# Side-chain swaps in a nanobody against a GNAT family N-acetyltransferase

The target is a GNAT family N-acetyltransferase: MPDRSAVTIRAATRADVPGLSVMLQELVAAGKRTRPADEDFVLATYVAHPDGISCFVAEAGDGQLLGLQALSLAGAVNPYGTPEGWGIIGTHVSPDAARRGVGKGLFAATRAAAQAAGLPAIEAYIGAANAEGLGYYDAMGFRTWRTPEGVVCKRHDLPA

The starting nanobody, numbered sequentially rather than by an antibody scheme: QVQLVESGGGSVQAGGSLRLSCAASGYTDSIIVMGWFRQAPGKEREGVAALNRDGSRTYYADSVKGRFTVSLDNAKNTVYLQMNSLKPEDTALYYCAADILDDTSYSGALGFAYWGQGTQVTVSA

The two are predicted to dock like this:
Amino acid sequence: MPDRSAVTIRAATRADVPGLSVMLQELVAAGKRTRPADEDFVLATYVAHPDGISCFVAEAGDGQLLGLQALSLAGAVNPYGTPEGWGIIGTHVSPDAARRGVGKGLFAATRAAAQAAGLPAIEAYIGAANAEGLGYYDAMGFRTWRTPEGVVCKRHDLPA
Amino acid sequence: QVQLVESGGGSVQAGGSLRLSCAASGYTDSIIVMGWFRQAPGKEREGVAALNRDGSRTYYADSVKGRFTVSLDNAKNTVYLQMNSLKPEDTALYYCAADILDDTSYSGALGFAYWGQGTQVTVSA
């Protein structure tokens, strides 16, 4: 079993698609994901998203991918109603990851990319029953600003 | 787990109208939003229109406002795109897209999770 081996936060490449697919399929098996987890979905949605700003991965010392965090630019037509020009963030962490620092390391990198891109804010669109997601974004300094039916939207403002 | 099937594409003269349909099947109760995208040859895919499931919010690209109308029949899990006053610049492959809110890990995907195969719209001058 993995101990507290070193974790590297780095930009995803197309070579990471199979390992990310494996990680997301673990979430499906754990009952934590119903979205697709196949390689084509991973490539199109996270690694090579047409509006993508960044996709960072957390890699264990043995090469296992422990998490991903992706950021895309919100267009006028987006599924969440995120204000145009903000970032839309998605975060997925392996059920096997015991490290509390994986999500924090991912967000440090993503926030830096959002700042370099000049975004005024990042929005997380979270199901109201998703206690894990709500707690994570609170810990990362997001705050609730709107609550569509069944959803809590949290924002992280970025200094100009 | 969600399949989307578009129909209603075809060829029309400038100024004409077409109505696209997209029927969703499978895991449809979790759909929170449906919409339309298009991609012309050599161009990036762009959002055209979307609406949320309860119909309370609609979104349109500026280039189609006043000409296109998106609507949803929840009983049939079908989204429609009424396209009026069509221009040659509207020529594209039109894709139906949908997203769900059924992710019990951190936040979900960065955009629409499910996509149809597309239906061609061709507008002649």

All structures and binding outcomes here are computed predictions, not measurements.

## Candidate 1

The R57->M + D99->W variant's predicted binding underperforms the starting design, which remains the current lead.

Binder D99, in CDR3, forms a salt bridge with target R35 and a hydrogen bond to target Y80. Tryptophan cannot replace that charge pairing. Methionine removes a possible repulsion between CDR2's R57 and target R146, but the variant has no reliable pose in which to judge either swap.

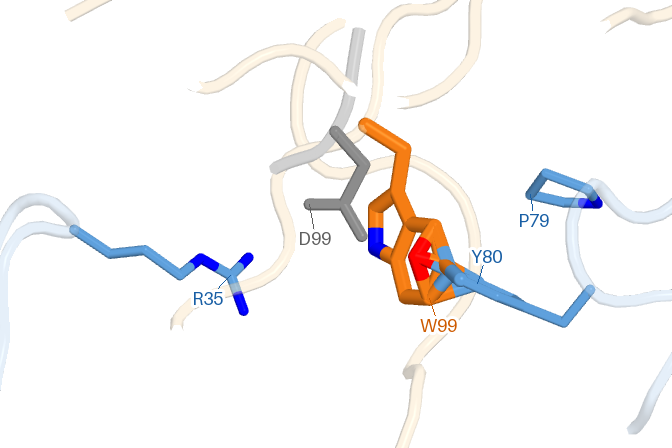
D99->W beside target R35, P79 and Y80, with the old side chain gray, the new one orange and target residues blue. Throughout, dashed lines are the polar contacts of just the one model drawn; some don't hold up in repeat predictions, and the text doesn't count them.

## Candidate 2

The Y59->L + G108->R variant's predicted affinity rises sharply, making it the current lead.

In CDR3, G108 only grazes target G90 and Y125, whereas arginine packs against target Y80 and Y125. Its long, flat-tipped side chain suits aromatic neighbors and may fill vacant space. In CDR2, leucine keeps tyrosine's contact with target V77 but loses G81.

Binder R57 now reaches target Y80 and G81, binder S107 bonds to the target's T91 backbone, and binder L101 leaves Y125. The arginine is a plausible source of the gain, though it is not tested alone.

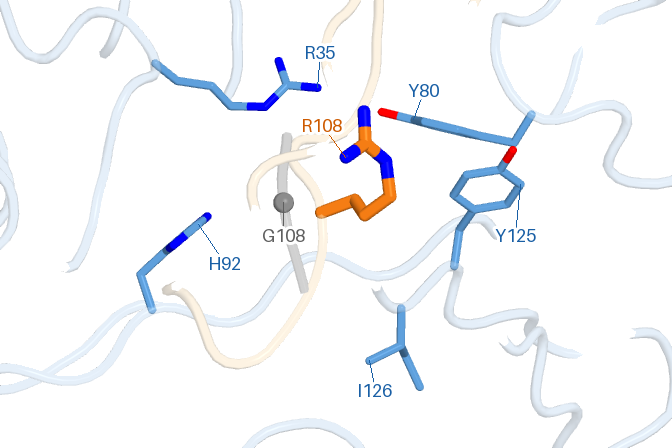
G108->R among target R35, Y80, H92, Y125 and I126.

## Candidate 3

Next comes L59->Y + L110->G + F112->Y. This binder is predicted to bind more strongly than the current lead and replaces it.

The restored tyrosine at 59 touches target V77, as leucine does. In CDR3, Y112 retains phenylalanine's packing on target N78 and P79, and its hydroxyl allows a new hydrogen bond to the V77 backbone. Glycine at 110 gives up leucine's packing on target H49, A70, L71, S72, I88 and I89.

Elsewhere, binder A109 and Y106 gain backbone hydrogen bonds to target R35 and N130, respectively, while binder D99 loses its bond to Y80. Glycine may let the loop settle differently, but the three swaps share the credit.

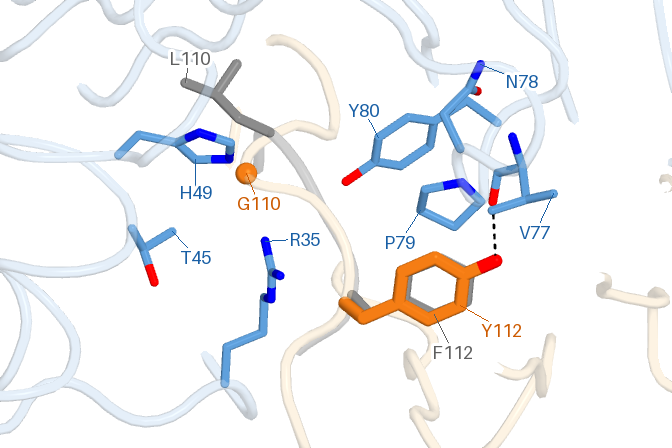
L110->G + F112->Y with target R35, T45, H49 and V77 through Y80.

## Candidate 4

With the current lead as the baseline, L101->I raises predicted affinity, and the swap is carried forward.

Both versions of this CDR3 residue make the same backbone hydrogen bond to target T34, so the contacts do not explain the gain. Isoleucine branches closer to the backbone and might steady the loop.

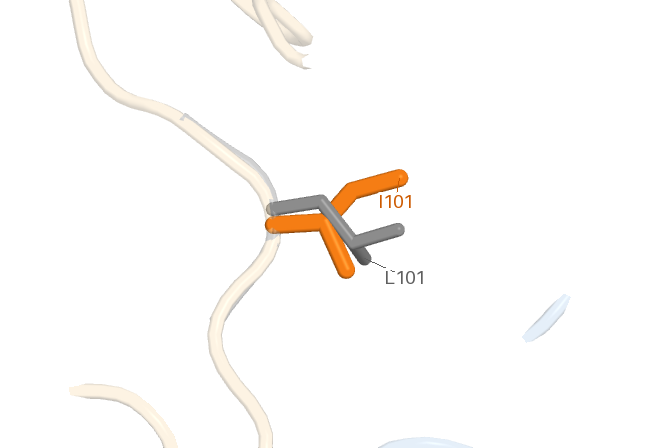
L101->I, with no target residue near enough to be drawn.

## Candidate 5

The prediction is that A109->E greatly weakens binding, so the current lead stays.

Binder A109 hydrogen-bonds through its backbone to target R35 and Y80. Glutamate keeps the Y80 bond, trades the other for a salt bridge with R35, hydrogen-bonds to target Y46 and H92, and packs on Y46 and G90. These added contacts do not account for the loss. Fitting a larger, charged group here, and stripping away its water, may cost more than they repay.

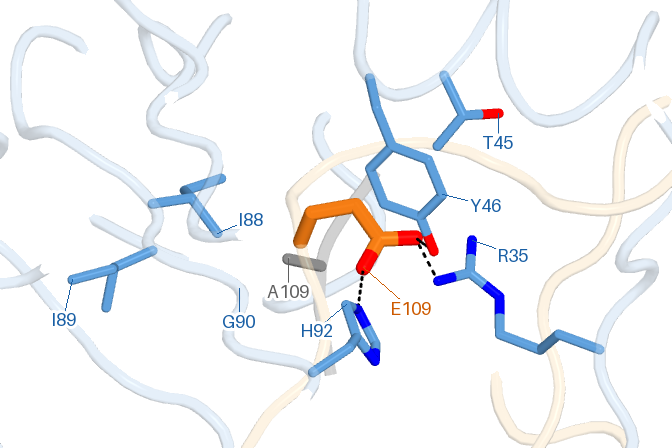
A109->E among target R35, Y46, G90 and H92.

## Candidate 6

Given D99->L + Y106->R, the variant is expected to fall far short of the current lead in binding the target.

Binder Y106 nestles against target T91 and V93 on a strand, and E132, G133, Y136 and Y137 on a helix. Arginine probably suits that surface less well than an aromatic ring, while leucine at 99 cannot form the salt bridge with target R35. No dependable pose emerges, and either swap could be responsible.

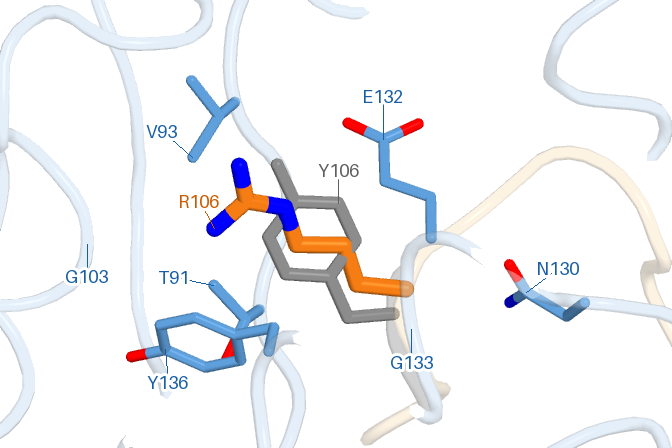
Y106->R near target T91, V93, E132, G133 and Y136.

## Candidate 7

The G111->T variant's modelled binding lags far behind the current lead's.

Binder G111 uses its backbone to hydrogen-bond with target R35 and Y80. With threonine, the complex cannot be placed with confidence. A branched side chain may crowd this close approach or disfavor a bend that glycine adopts easily.

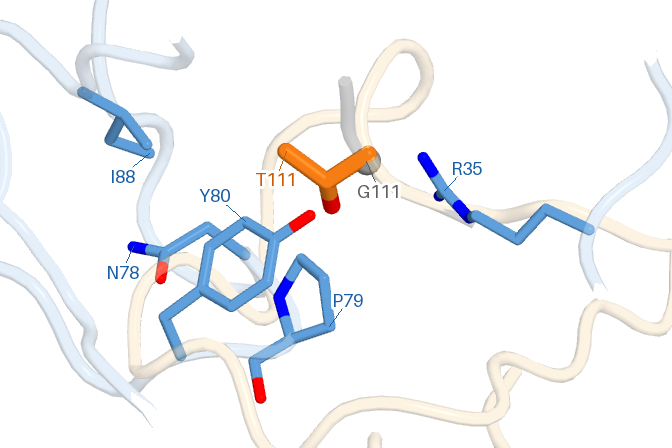
G111->T laid onto the current lead's pose, near target R35, N78, P79, Y80 and I88.

## Candidate 8

The V33->L + S107->V + A109->G variant's predicted affinity drops steeply, and its pose is uncertain.

Binder S107 hydrogen-bonds to the target's I89 backbone and to Y137, and also packs by A124. Valine has no hydroxyl for such bonds. Leucine enlarges the CDR1 residue resting on target P79, and glycine at 109 may loosen the backbone that engages target R35 and Y80. Their separate effects are unknown.

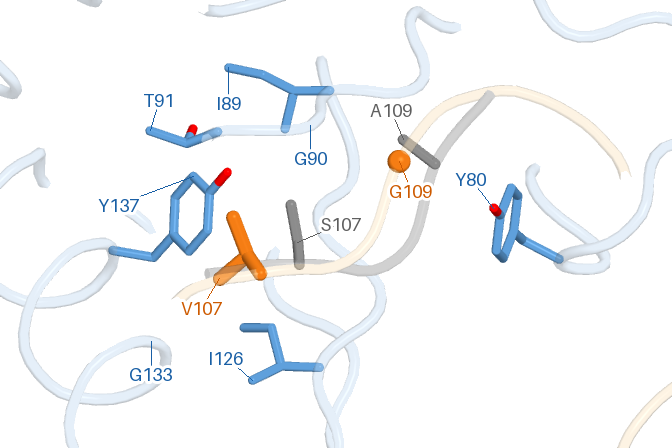
S107->V + A109->G near target Y80, I89, G90, T91 and Y137.

## Candidate 9

Here the swaps are I100->L + S105->Y. This binder is modelled to bind much more weakly than the current lead.

Binder I100 packs against target T34 and R35, but leucine makes no lasting contact. Binder S105 sits against target H92 with a backbone hydrogen bond to N130, whereas tyrosine touches V93 instead.

Binder S107 and A109 pick up contacts along the target's strand, but binder D102 loses its hydrogen bonds to T34 and R35. Together the swaps appear to shift CDR3 away from that target loop.

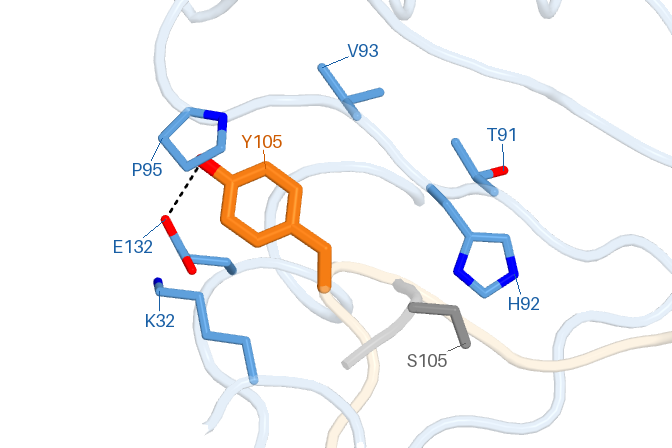
S105->Y beside target K32, T91, H92, V93 and E132.

## Candidate 10

Relative to the current lead, T104->G + S107->A lowers predicted affinity dramatically and leaves no trustworthy pose.

Glycine removes the side chain that binder T104 lays against target K32 and R33. Alanine removes the S107 hydroxyl, a partner for target I89 and Y137. Both candidates so far that lack this hydroxyl fare badly, which hints at its value, although each carries other swaps.

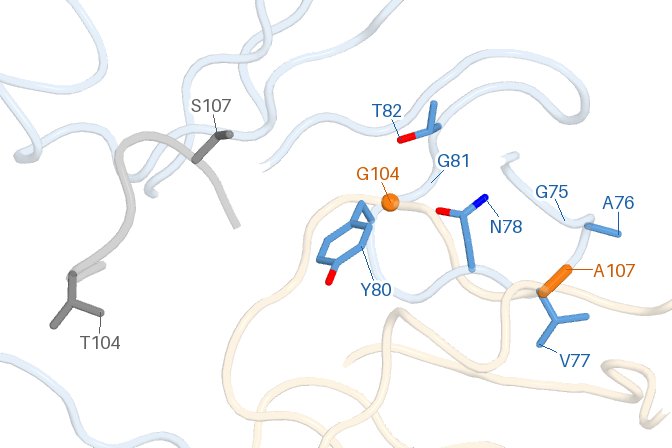
S107->A + T104->G laid onto the current lead's pose, with target V77, N78, Y80 and G81 among the residues drawn.

## Candidate 11

N52->V + A113->F is predicted to weaken binding severely, with no convincing placement on the target.

CDR2's N52 only brushes target P79, so valine has little direct contact to disturb. CDR3's A113 packs against F41 on a target helix. A second aromatic ring might seem a natural partner, but there may be room for little more than a methyl group. The paired swaps leave this unproven.

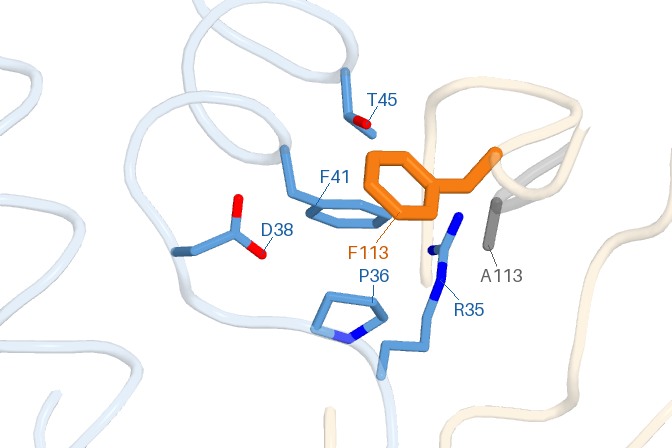
A113->F near target R35, P36, F41 and T45.

## Candidate 12

With A109->P, the variant is expected to bind far less well than the current lead, and its pose is unresolved.

Proline lacks an amide hydrogen and restricts the backbone, which is how binder A109 engages target R35 and Y80. Taken with the glutamate result, this suggests that the position needs a small residue with ordinary backbone geometry.

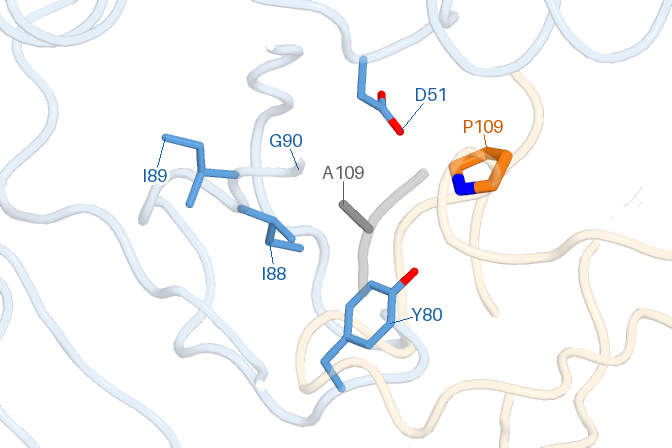
A109->P laid onto the current lead's pose, near target D51, Y80, I88, I89 and G90.

## Candidate 13

The Y114->W variant's predicted binding underperforms the current lead by a wide margin.

At the end of CDR3, both rings pack on target P36. The difference appears elsewhere, as binder D102 loses its hydrogen bonds to target T34 and to the T34 and R35 backbones. The larger ring may nudge the two loops out of alignment, even while keeping its own contact.

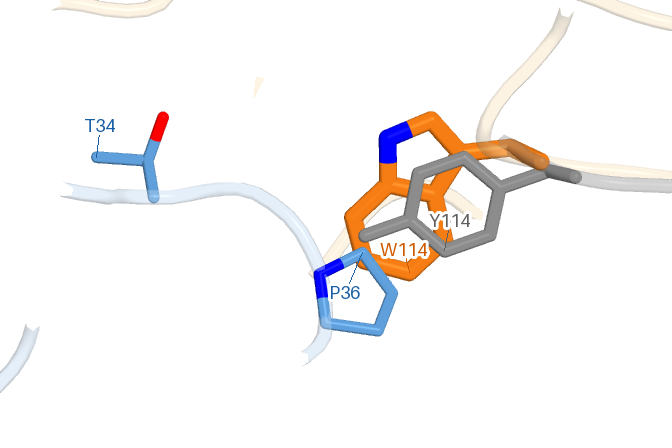
Y114->W beside target T34 and P36.

## Candidate 14

The D102->Y + A109->L + G111->L variant's computed affinity decreases greatly, and no credible pose is found.

Tyrosine replaces the compact carboxylate with which binder D102 engages target T34 and R35. The leucines add bulk where the binder's backbone meets target R35 and Y80. Crowding would fit the earlier single swaps at 109 and 111, but the loss cannot be assigned to one position.

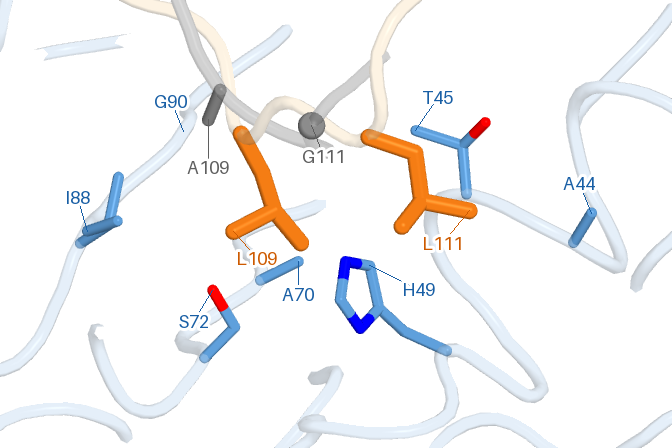
A109->L + G111->L among target T45, H49, A70, S72, I88 and G90.

## Candidate 15

This candidate carries Y59->W + Y106->L + A113->W. It is predicted to bind far more weakly than the current lead, with no well-defined pose.

Tryptophan enlarges binder Y59, which now rests on target G81, and binder A113, next to target F41. Leucine at 106 offers less surface than tyrosine for spanning the target's strand and helix. The result agrees with the earlier swaps at 106 and 113, again without isolating either.

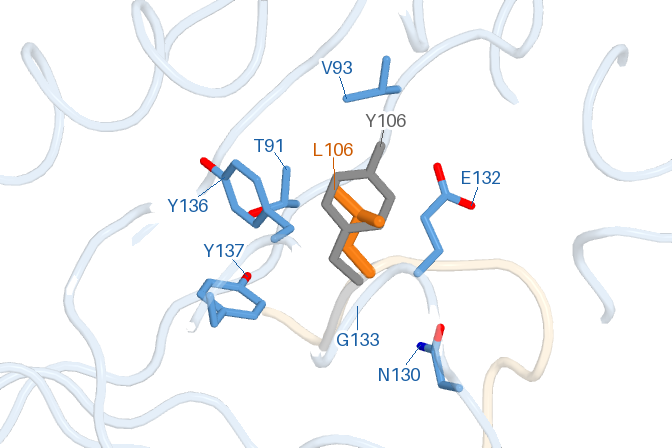
Y106->L among target T91, V93, E132, Y136 and Y137.

## Candidate 16

Against the current lead, Y59->Q keeps predicted affinity at about baseline, and the tyrosine is retained.

Glutamine exchanges packing on target G81 for contact with V77 and hydrogen bonds to the A76 and N78 backbones. This target loop seems to accept either a ring or a polar amide. Binder R57 gains contact with target Y80, while binder D102 loses its bonds to T34, so those two bonds do not appear indispensable.

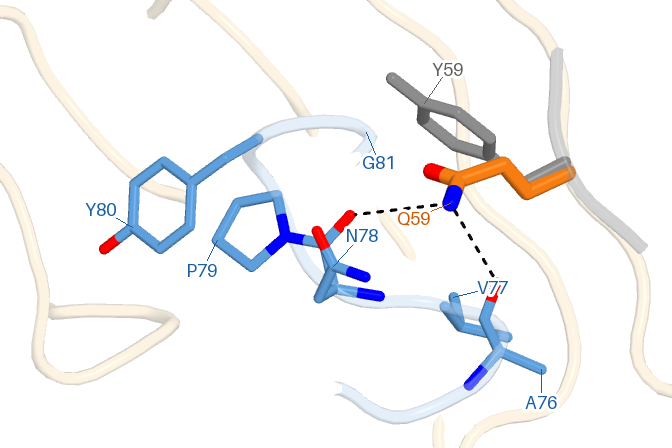
Y59->Q along the target loop from A76 to G81.

## Candidate 17

The prediction for G110->D is much weaker binding, without a reliable pose.

Binder G110 makes a backbone hydrogen bond to target H49. Earlier leads hold leucine here, so size alone is an unlikely explanation. Aspartate may put a charge where it is poorly tolerated, or disturb the loop shape adopted with glycine.

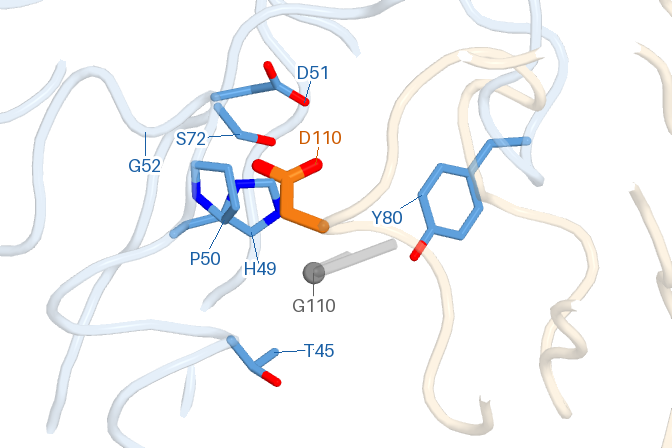
G110->D laid onto the current lead's pose, near target T45, H49, D51, S72 and Y80.

## Candidate 18

Given I100->F + S107->R + R108->P, the variant is expected to trail the current lead badly, and its placement is uncertain.

Proline removes binder R108's packing on target Y80 and Y125 and may break its backbone hydrogen bond with Y125. Arginine is probably too long for serine's niche by target I89 and Y137, and phenylalanine reshapes the contact with target T34 and R35. Any of these could contribute.

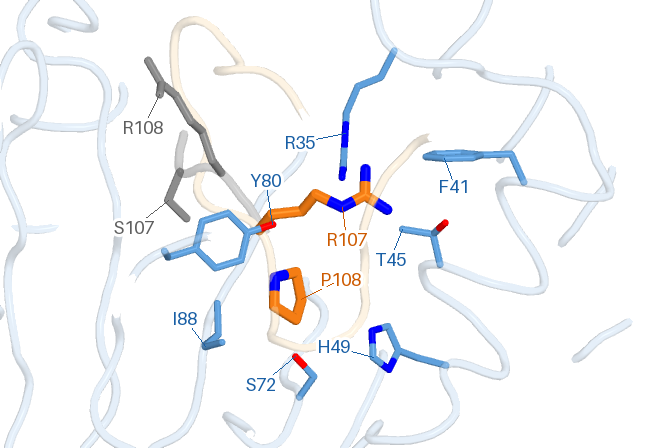
S107->R + R108->P laid onto the current lead's pose, near target R35, F41, H49, Y80 and I88.

## The resulting design

Candidate 4 is the best overall, with a confidently modelled interface and much stronger predicted binding than the start. Its net swaps are L101->I + G108->R + L110->G + F112->Y.

Its sequence: QVQLVESGGGSVQAGGSLRLSCAASGYTDSIIVMGWFRQAPGKEREGVAALNRDGSRTYYADSVKGRFTVSLDNAKNTVYLQMNSLKPEDTALYYCAADIIDDTSYSRAGGYAYWGQGTQVTVSA

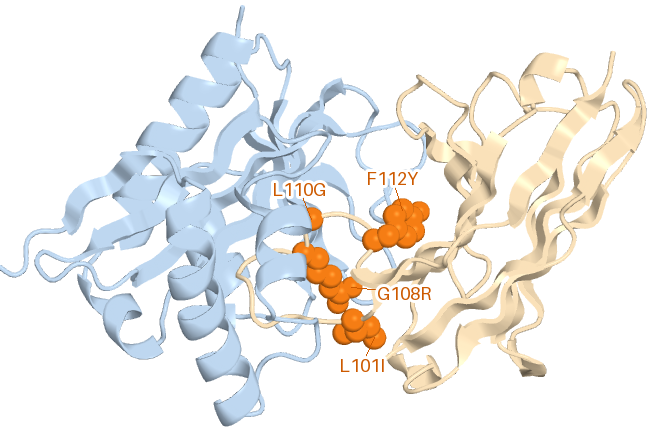
The whole final complex, with the target pale blue, the binder pale orange and side chains that differ from the start as orange spheres.

## What this target wants from a binder

The predictions favor an interface carried by CDR3, supported by binder V33 and Y59. Along the target's K32 to P36 loop, they favor acidic binder residues at 99 and 102, isoleucine at 100 and 101, threonine at 104 and tyrosine at 114.

Against the target's strands and neighboring helix, the preferred binder pattern is small serines at 105 and 107, an aromatic ring at 106, and a long arginine at 108 that reaches target Y80 and Y125. Tyrosine at 112 adds a hydrogen bond to the target's V77 backbone, and alanine at 113 fits beside target F41. Many of these preferences rest on combined swaps and are tentative.

The clearest warnings come from single swaps. The predictions favor keeping the binder's A109, G110 and G111 small and uncharged, with their backbone free to bond to target R35, H49 and Y80. They argue against glutamate or proline at 109, aspartate at 110, threonine at 111 and tryptophan at 114. Position 59 is more forgiving, accepting tyrosine or glutamine about equally.